Designing a minibinder against a Bdellovibrio MoaD/ThiS family protein

Target sequence: MKIDIKLFGQAKDYFPTSHFQIMSEKESLTVAEIKMKLISQALQPEKSRALIEDSALATEVRVLQNHEQITSGGVIFVLPPVCGG

Starting binder, 92 residues: SGKEFAKAVEEAAKRIGVPPKYFIENYEILHDYAEAIGDVDAVIKILKEAKDEDELAEKFKELAKKMGNEEAEEILKDLEEFFEDIKEYRAQ

This is the structural model for those sequences.
Amino acid sequence: MKIDIKLFGQAKDYFPTSHFQIMSEKESLTVAEIKMKLISQALQPEKSRALIEDSALATEVRVLQNHEQITSGGVIFVLPPVCGG
Amino acid sequence: SGKEFAKAVEEAAKRIGVPPKYFIENYEILHDYAEAIGDVDAVIKILKEAKDEDELAEKFKELAKKMGNEEAEEILKDLEEFFEDIKEYRAQ
Repeated sequence: MKIDIKLFGQAKDYFPTSHFQIMSEKESLTVAEIKMKLISQALQPEKSRALIEDSALATEVRVLQNHEQITSGGVIFVLPPVCGG
Repeated sequence: SGKEFAKAVEEAAKRIGVPPKYFIENYEILHDYAEAIGDVDAVIKILKEAKDEDELAEKFKELAKKMGNEEAEEILKDLEEFFEDIKEYRAQ
């Protein structure tokens, strides 16, 4: 499946672009698996880990819970936390 | 609370009765406002209590003004288009 990633806020600091695709041959991906792929593709993966793990992932219709999966490609938004929260 | 703001944004869309995409696609402006205010719990409370986009705009403006937060007031100008898009959706 193809996943179109859209980054907001400080998440953009860890990638060359704020819009890009990630690819998987799996038929489903959990929120955790998507985050692991994002961390692995970040400019400085270990520095990005805390931010990406603390971020929410959303489709166009809802914020995903940690144990949820996607079963088709599409847009995933990376919603970083608010500092001081 | 890392995900609490994101959930509050989604729930605000549902309460106001518009597709969540309008709030999710404008997450950055809402996030920037909350960072400028520096009190995320106050912003989350507004997101959870406002009944429509007019009340959101009013309460965000009141909070920024009460705190004397000029940066937050400037970010609200960028949110003006977002609030107008919600109004146009409702008018359909």

The site includes the target's strand residues F8, A56, A58, F77 and L79, its helical residues Q10, K12 and D54, a loop from T59 to N66, and the tail from P80 to G85. The binder meets it mainly with helices 1 and 2. Structures and outcomes alike are computed, with each effect reflecting a model's assessment of the interface rather than a measurement.

Each design is made from, and compared with, the working design, meaning the best so far. Changes always refer to the binder, and target residues are marked as such.

1. In helix 1, K3 rests on target A56 and N66, near the like charge of target K35, while I24 in helix 2 packs against target A58, R62 and F77. What do K3R and I24T do together? The design is predicted to bind far worse. R3 hydrogen-bonds to target N66 but remains near the positive charge, and T24 only grazes the target. The smaller, more polar threonine probably fills isoleucine's place poorly, though the two changes cannot be separated.

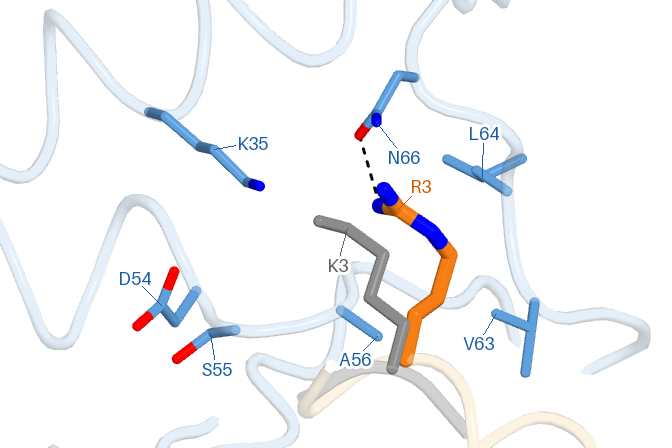
K3R near target K35, A56 and N66, with the old side chain gray, the new one orange and target residues blue. Only one of the repeated predictions is pictured each time, with dashes for its possible hydrogen bonds; the text follows the consensus of the predictions, so the two can differ.

2. E10 in helix 1 lies against target R62 and V63 and hydrogen-bonds to the V63 backbone. Y27 in helix 2 covers target F8, L79 and P80 and bonds to the P80 backbone. How does E10N with Y27N fare? Predicted affinity decreases sharply. The model cannot place the binder reliably, so new contacts are unknown. Asparagine may be too short for either role.

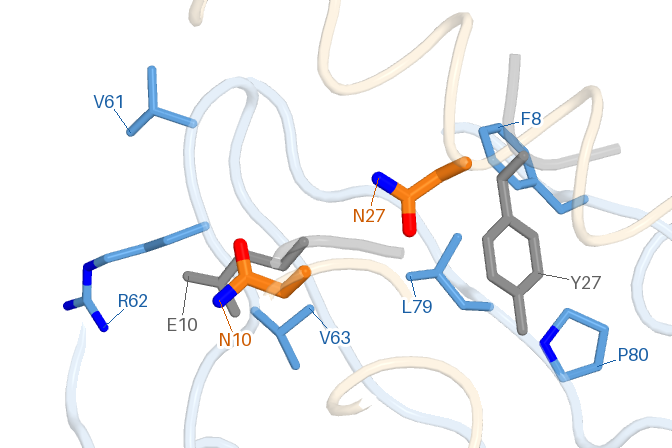
Y27N and E10N with target F8, R62, V63, L79 and P80.

3. H31 in helix 2 packs on target P80 and V82 and hydrogen-bonds to target Q10 and the P81 backbone. What if H31E accompanies E10Q, at the contact with target R62 and V63? This is a much poorer predicted binder, with no dependable binding arrangement. Glutamate lacks histidine's ring and normally cannot donate a hydrogen bond, which may matter, as may the charge lost at position 10.

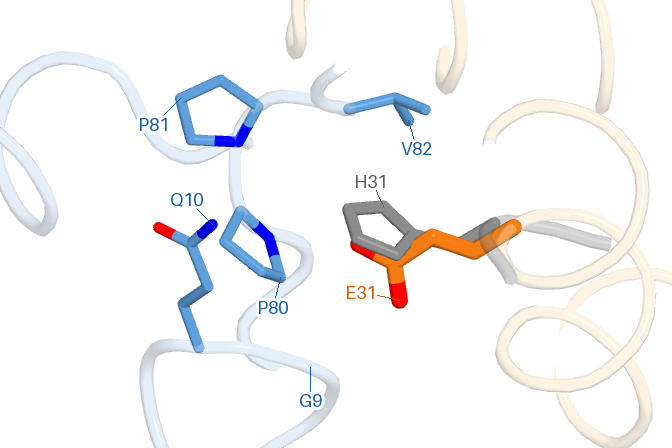
H31E beside target Q10, P80, P81 and V82.

4. K21 in helix 2 leans on target E60, and their backbones share a hydrogen bond. What follows from K21V plus E10R, next to target R62 and V63? The pair is predicted to bind far worse, and the binder's position becomes uncertain. Plausibly, arginine is unwelcome beside target R62, while valine gives up a positive charge near target E60.

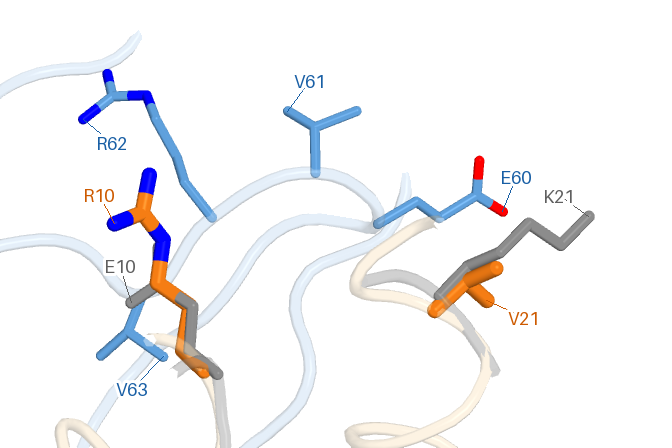
E10R and K21V along target E60, V61, R62 and V63.

5. Binder I24 touches target A58, R62 and F77, and binder H31 touches target Q10 and P80 through V82. What is the effect of I24Q and H31Q? Predicted affinity decreases steeply. No trustworthy complex emerges to show why, but exchanging a branched hydrocarbon and a ring for flexible amides could weaken two packing points at once.

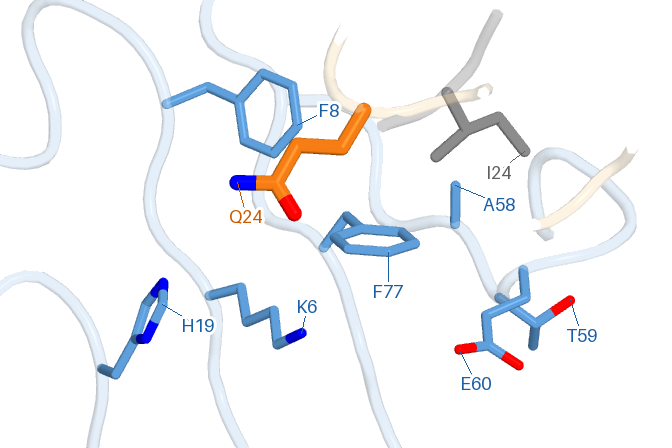
I24Q among target F8, A58, T59, E60 and F77.

6. G2, at the start of helix 1, just brushes target D54 and P81. Its neighbor K3 contacts target A56 and N66, close to target K35. How do G2A and K3Q compare? The design is predicted to bind better and becomes the working design. A2 packs on target S55 and P81, and Q3 hydrogen-bonds to the target L64 backbone. The gain could come from alanine's added methyl and preference for helices, from removing the repulsion with target K35, or from both.

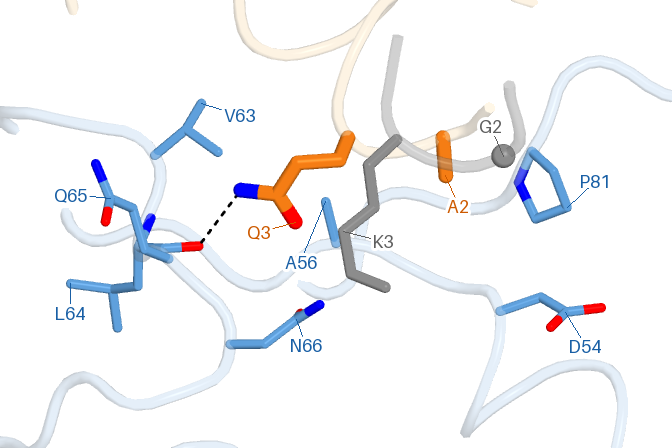
K3Q and G2A with target D54, A56, L64, N66 and P81.

7. E35 in helix 2 packs on target V82 and C83 and bonds to the C83 backbone, while Y27 spans target F8, L79 and P80. What happens with Y27V and E35H? The result is a far poorer predicted binder. V27 still meets target F8 and L79 but no longer reaches P80, and H35 scarcely meets target V82. Losing both hydrogen bonds to the tail's backbone is a likely cause.

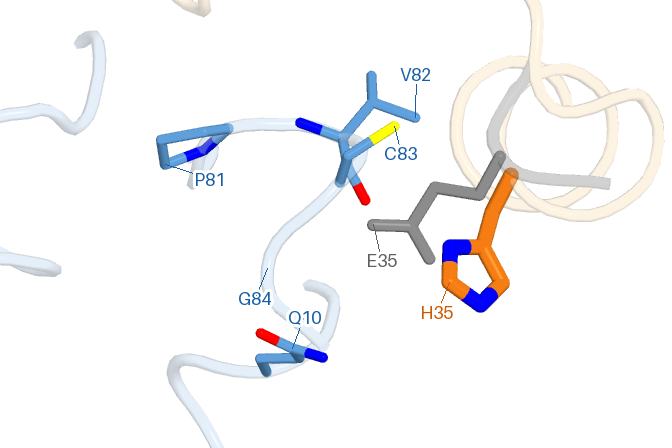
E35H beside target V82, C83 and G84.

8. What about Y27W and E35K, at the same contacts with target F8, L79 and P80, and target V82 and C83? This design is predicted to bind worse. W27 keeps target F8 and L79 but loses P80, K35 of the binder only skims the tail, and binder I24 shifts from target A58 and R62 toward L79. A large ring alone seems not to reproduce tyrosine's fit, although the lysine may share the blame.

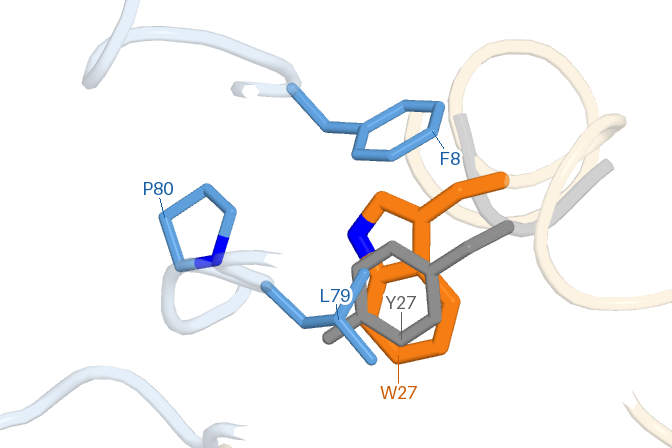
Y27W against target F8, L79 and P80.

9. In the working design, E10 packs on target R62 and bonds to the V63 backbone, and K21 lies on target E60. What comes of E10K with K21R? Predicted affinity decreases greatly. K10 hardly touches target V63, and R21 keeps the backbone bond to target E60 without the packing. Binder I24 and E25 lose contacts too. Reversing the charge beside target R62 may unsettle this edge of the interface.

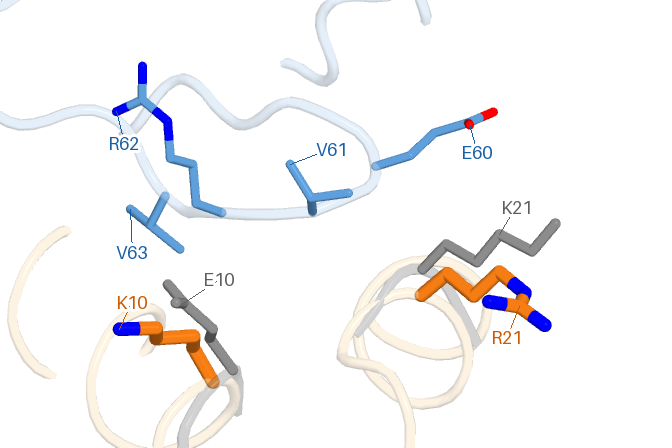
E10K and K21R near target E60, V61, R62 and V63.

10. E25 in helix 2 packs on target F77, near the like charge of target E60. How does E25K fare alongside Y27L, over target F8, L79 and P80? It makes a poorer predicted binder. K25 finds no lasting partner, L27 holds target F8 and L79 but not P80, and binder K21 lets go of target E60. Any relief from repulsion is apparently outweighed by the lost contacts.

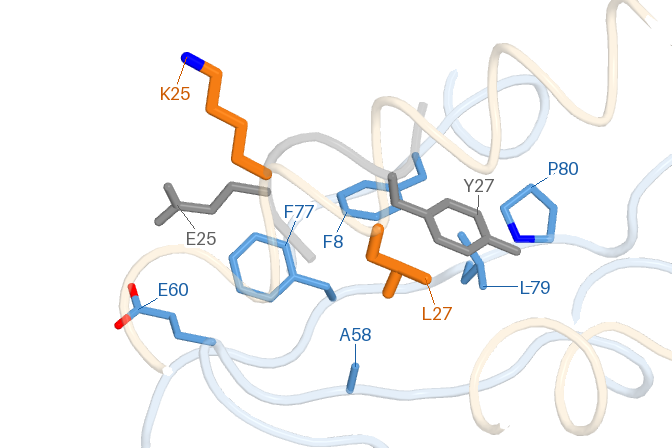
Y27L and E25K with target F8, E60, F77, L79 and P80.

11. E28 in helix 2 packs on target F8 and forms a salt bridge with target K12, whereas G38, in a loop, has no regular target contact. What do E28T and G38T bring? The design is predicted to bind much worse. T28 is barely in reach of target F8 and G9, T38 grazes target G84, and binder Y27 loses its hold on target P80. The missing salt bridge is one likely cost, and replacing glycine may also strain the loop.

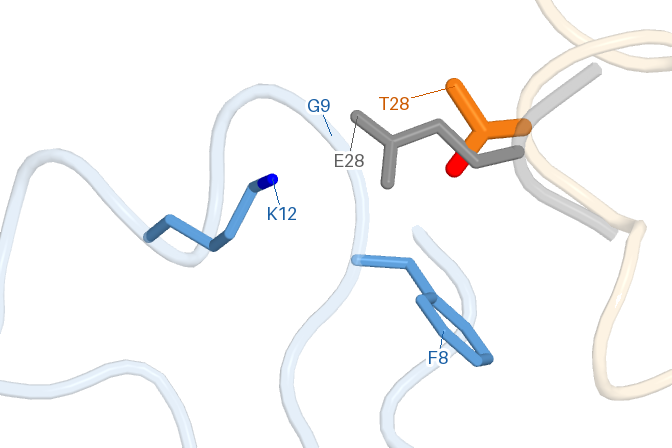
E28T near target F8, G9 and K12.

12. P20 in helix 2 touches target V61, one turn from I24 and its contacts with target A58, R62 and F77. Where do P20F and I24N lead? Predicted affinity decreases by a wide margin. Yet F20 spreads over target A58 and V61 through V63, and N24 touches target F77 and bonds to the T59 backbone. Binder E10 loses its bond to target V63, so the new contacts may come at the expense of the original fit.

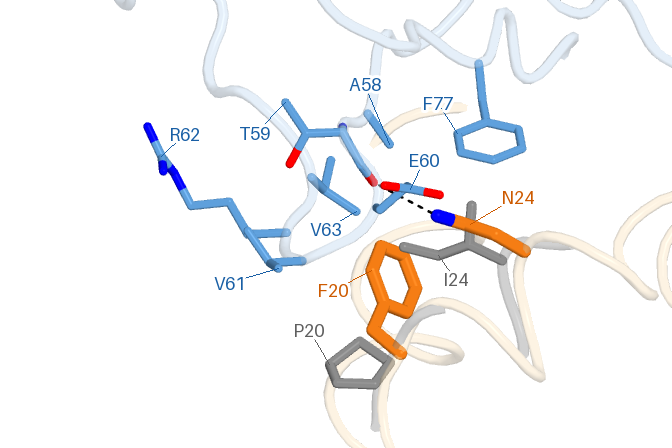
I24N and P20F with target A58, T59, V61, R62, V63 and F77.

13. Binder E28 meets target F8 and K12, and binder E35 meets target V82 and C83. What is the result of E28K and E35S? The pair gives a much poorer predicted binder. K28 barely reaches target F8 and forms no salt bridge, while S35 sits at the fringe of target V82 and C83. Lysine probably has the wrong charge to face target K12, and serine too little reach.

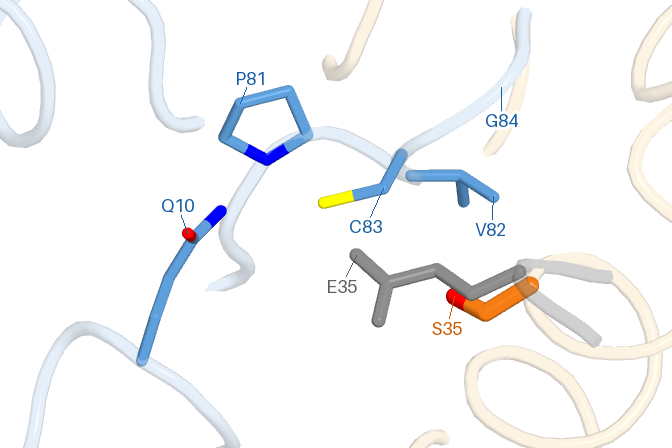
E35S beside target V82, C83 and G84.

14. Binder Q3 bonds to the target L64 backbone, and binder E35 both packs on target V82 and C83 and bonds to the latter. What do Q3H and E35L do? Predicted affinity is about the same, and the working design stays. H3 keeps the backbone bond, packs on target A56 and adds a bond to target N66. L35 retains the packing without the hydrogen bond. Packing may be what counts most at position 35, or a gain at position 3 may mask a loss.

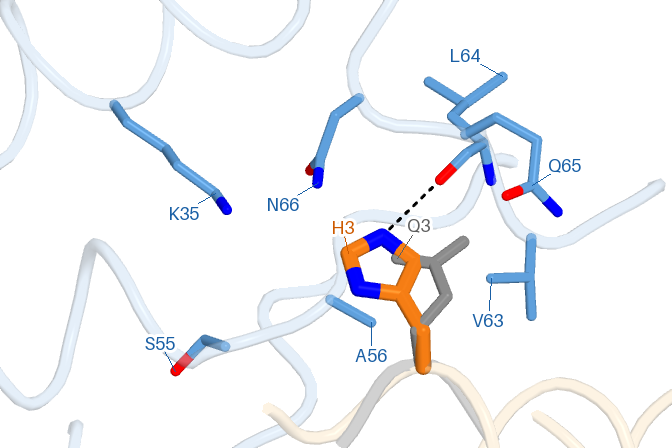
Q3H among target K35, A56, L64 and N66.

15. A34 in helix 2 rests on target V82, next to E35 on target V82 and C83. How do A34Y and E35D perform? They are predicted to bind far worse. Y34 gains no new partner, D35 keeps the bond to the target C83 backbone but loses the packing, and binder Y27 stops packing on target P80. Charge and a hydrogen bond appear insufficient at position 35, though the bulky tyrosine could also be responsible.

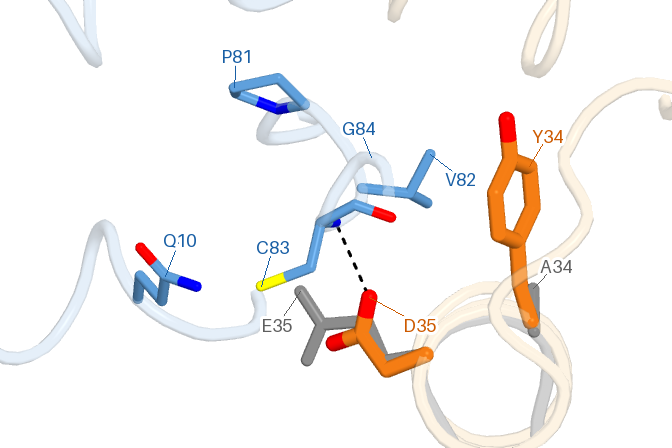
E35D and A34Y with target P81, V82, C83 and G84.

16. K14 in helix 1 has no persistent target contact, and V40 in helix 3 packs on target V82. What happens with K14R and V40R? Predicted affinity increases, and this becomes the working design. R14 hydrogen-bonds to the target V61 backbone, and R40 still packs on target V82. Binder S1 and A2 also gain contacts with target D54, including a backbone bond from A2. Arginine's reach at position 14 is a plausible contributor, but neither change is tested alone.

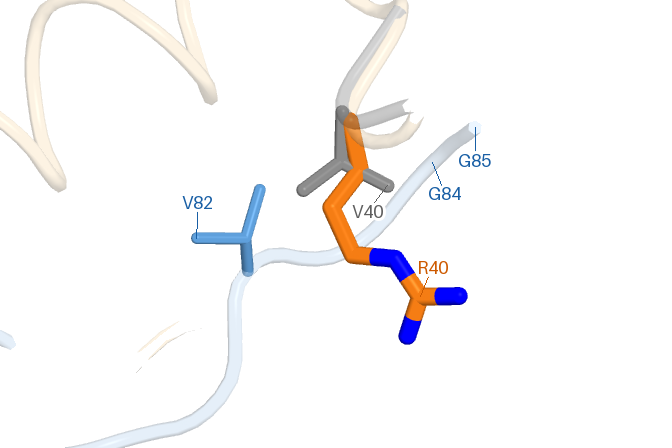
V40R near target V82, G84 and G85.

17. Binder E10 contacts target R62 and the V63 backbone, and binder E35 contacts target V82 and C83. What about E10Q paired with E35F? The design is a far poorer predicted binder. Q10 of the binder preserves glutamate's contacts, but F35 packs only on target C83, and binder K7 and R14 lose target V63 and V61, respectively. The acid at position 10 may help position these positive neighbors, or phenylalanine may fit the tail badly.

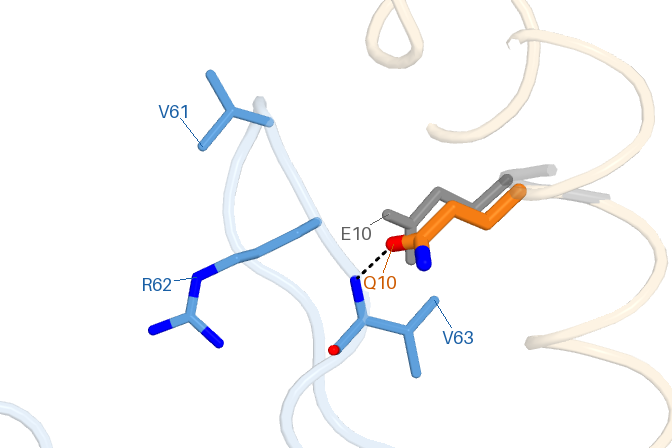
E10Q beside target V61, R62 and V63.

18. F5 in helix 1 packs on target V82. What follows from F5L together with E10N, at the contact with target R62 and V63? Predicted affinity decreases heavily. L5 only brushes target V82, and N10 touches target V63 without the backbone bond. Binder K7 and R14 again lose their partners. Both replacements are smaller, and probably fall short of the surfaces the originals reach.

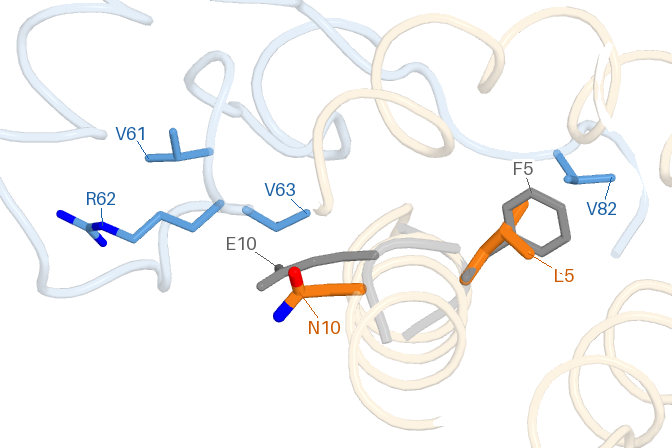
E10N and F5L with target V61, R62, V63 and V82.

The best design overall is design 16, which carries G2A, K3Q, K14R and V40R. It is predicted to bind far better than the starting binder, and its interface is modelled with confidence.

Final sequence: SAQEFAKAVEEAARRIGVPPKYFIENYEILHDYAEAIGDRDAVIKILKEAKDEDELAEKFKELAKKMGNEEAEEILKDLEEFFEDIKEYRAQ

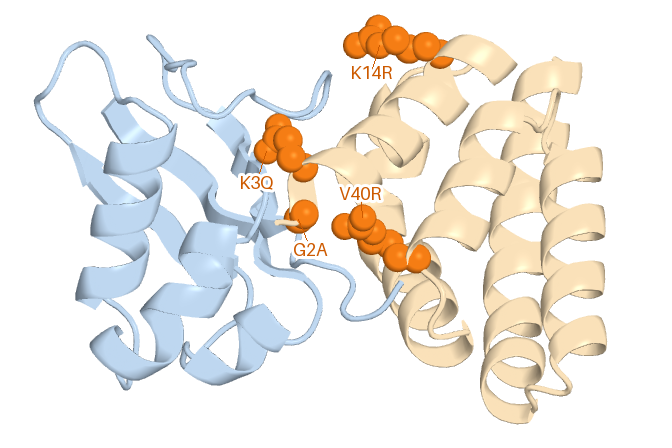
The final complex, with the target pale blue, the binder pale orange and side chains that differ from the start as orange spheres.

Because the changes all come in pairs, the preferences of individual positions remain inferences. In helix 2, the predictions favor hydrophobic I24 against target A58, R62 and F77, and Y27 across target F8, L79 and P80, with its hydrogen bond to the P80 backbone. They also favor acidic E28 opposite target K12, and H31 bridging target Q10 and the tail. Position 35 seems to need a side chain that packs on both target V82 and C83, as glutamate and leucine do. Binder F5, A34 and R40 complete the surface around target V82.

In helix 1, the predictions favor alanine at position 2, an uncharged hydrogen-bonding residue at 3, glutamate at 10 and arginine at 14. These all bond to the target's backbone, at D54, L64, V63 and V61, respectively.

The predictions argue against polar replacements for binder I24, giving up Y27 or H31, removing or reversing the charge of E10 or E28, and short side chains at position 35. Extra contacts are no guarantee of better predicted binding when they displace existing ones.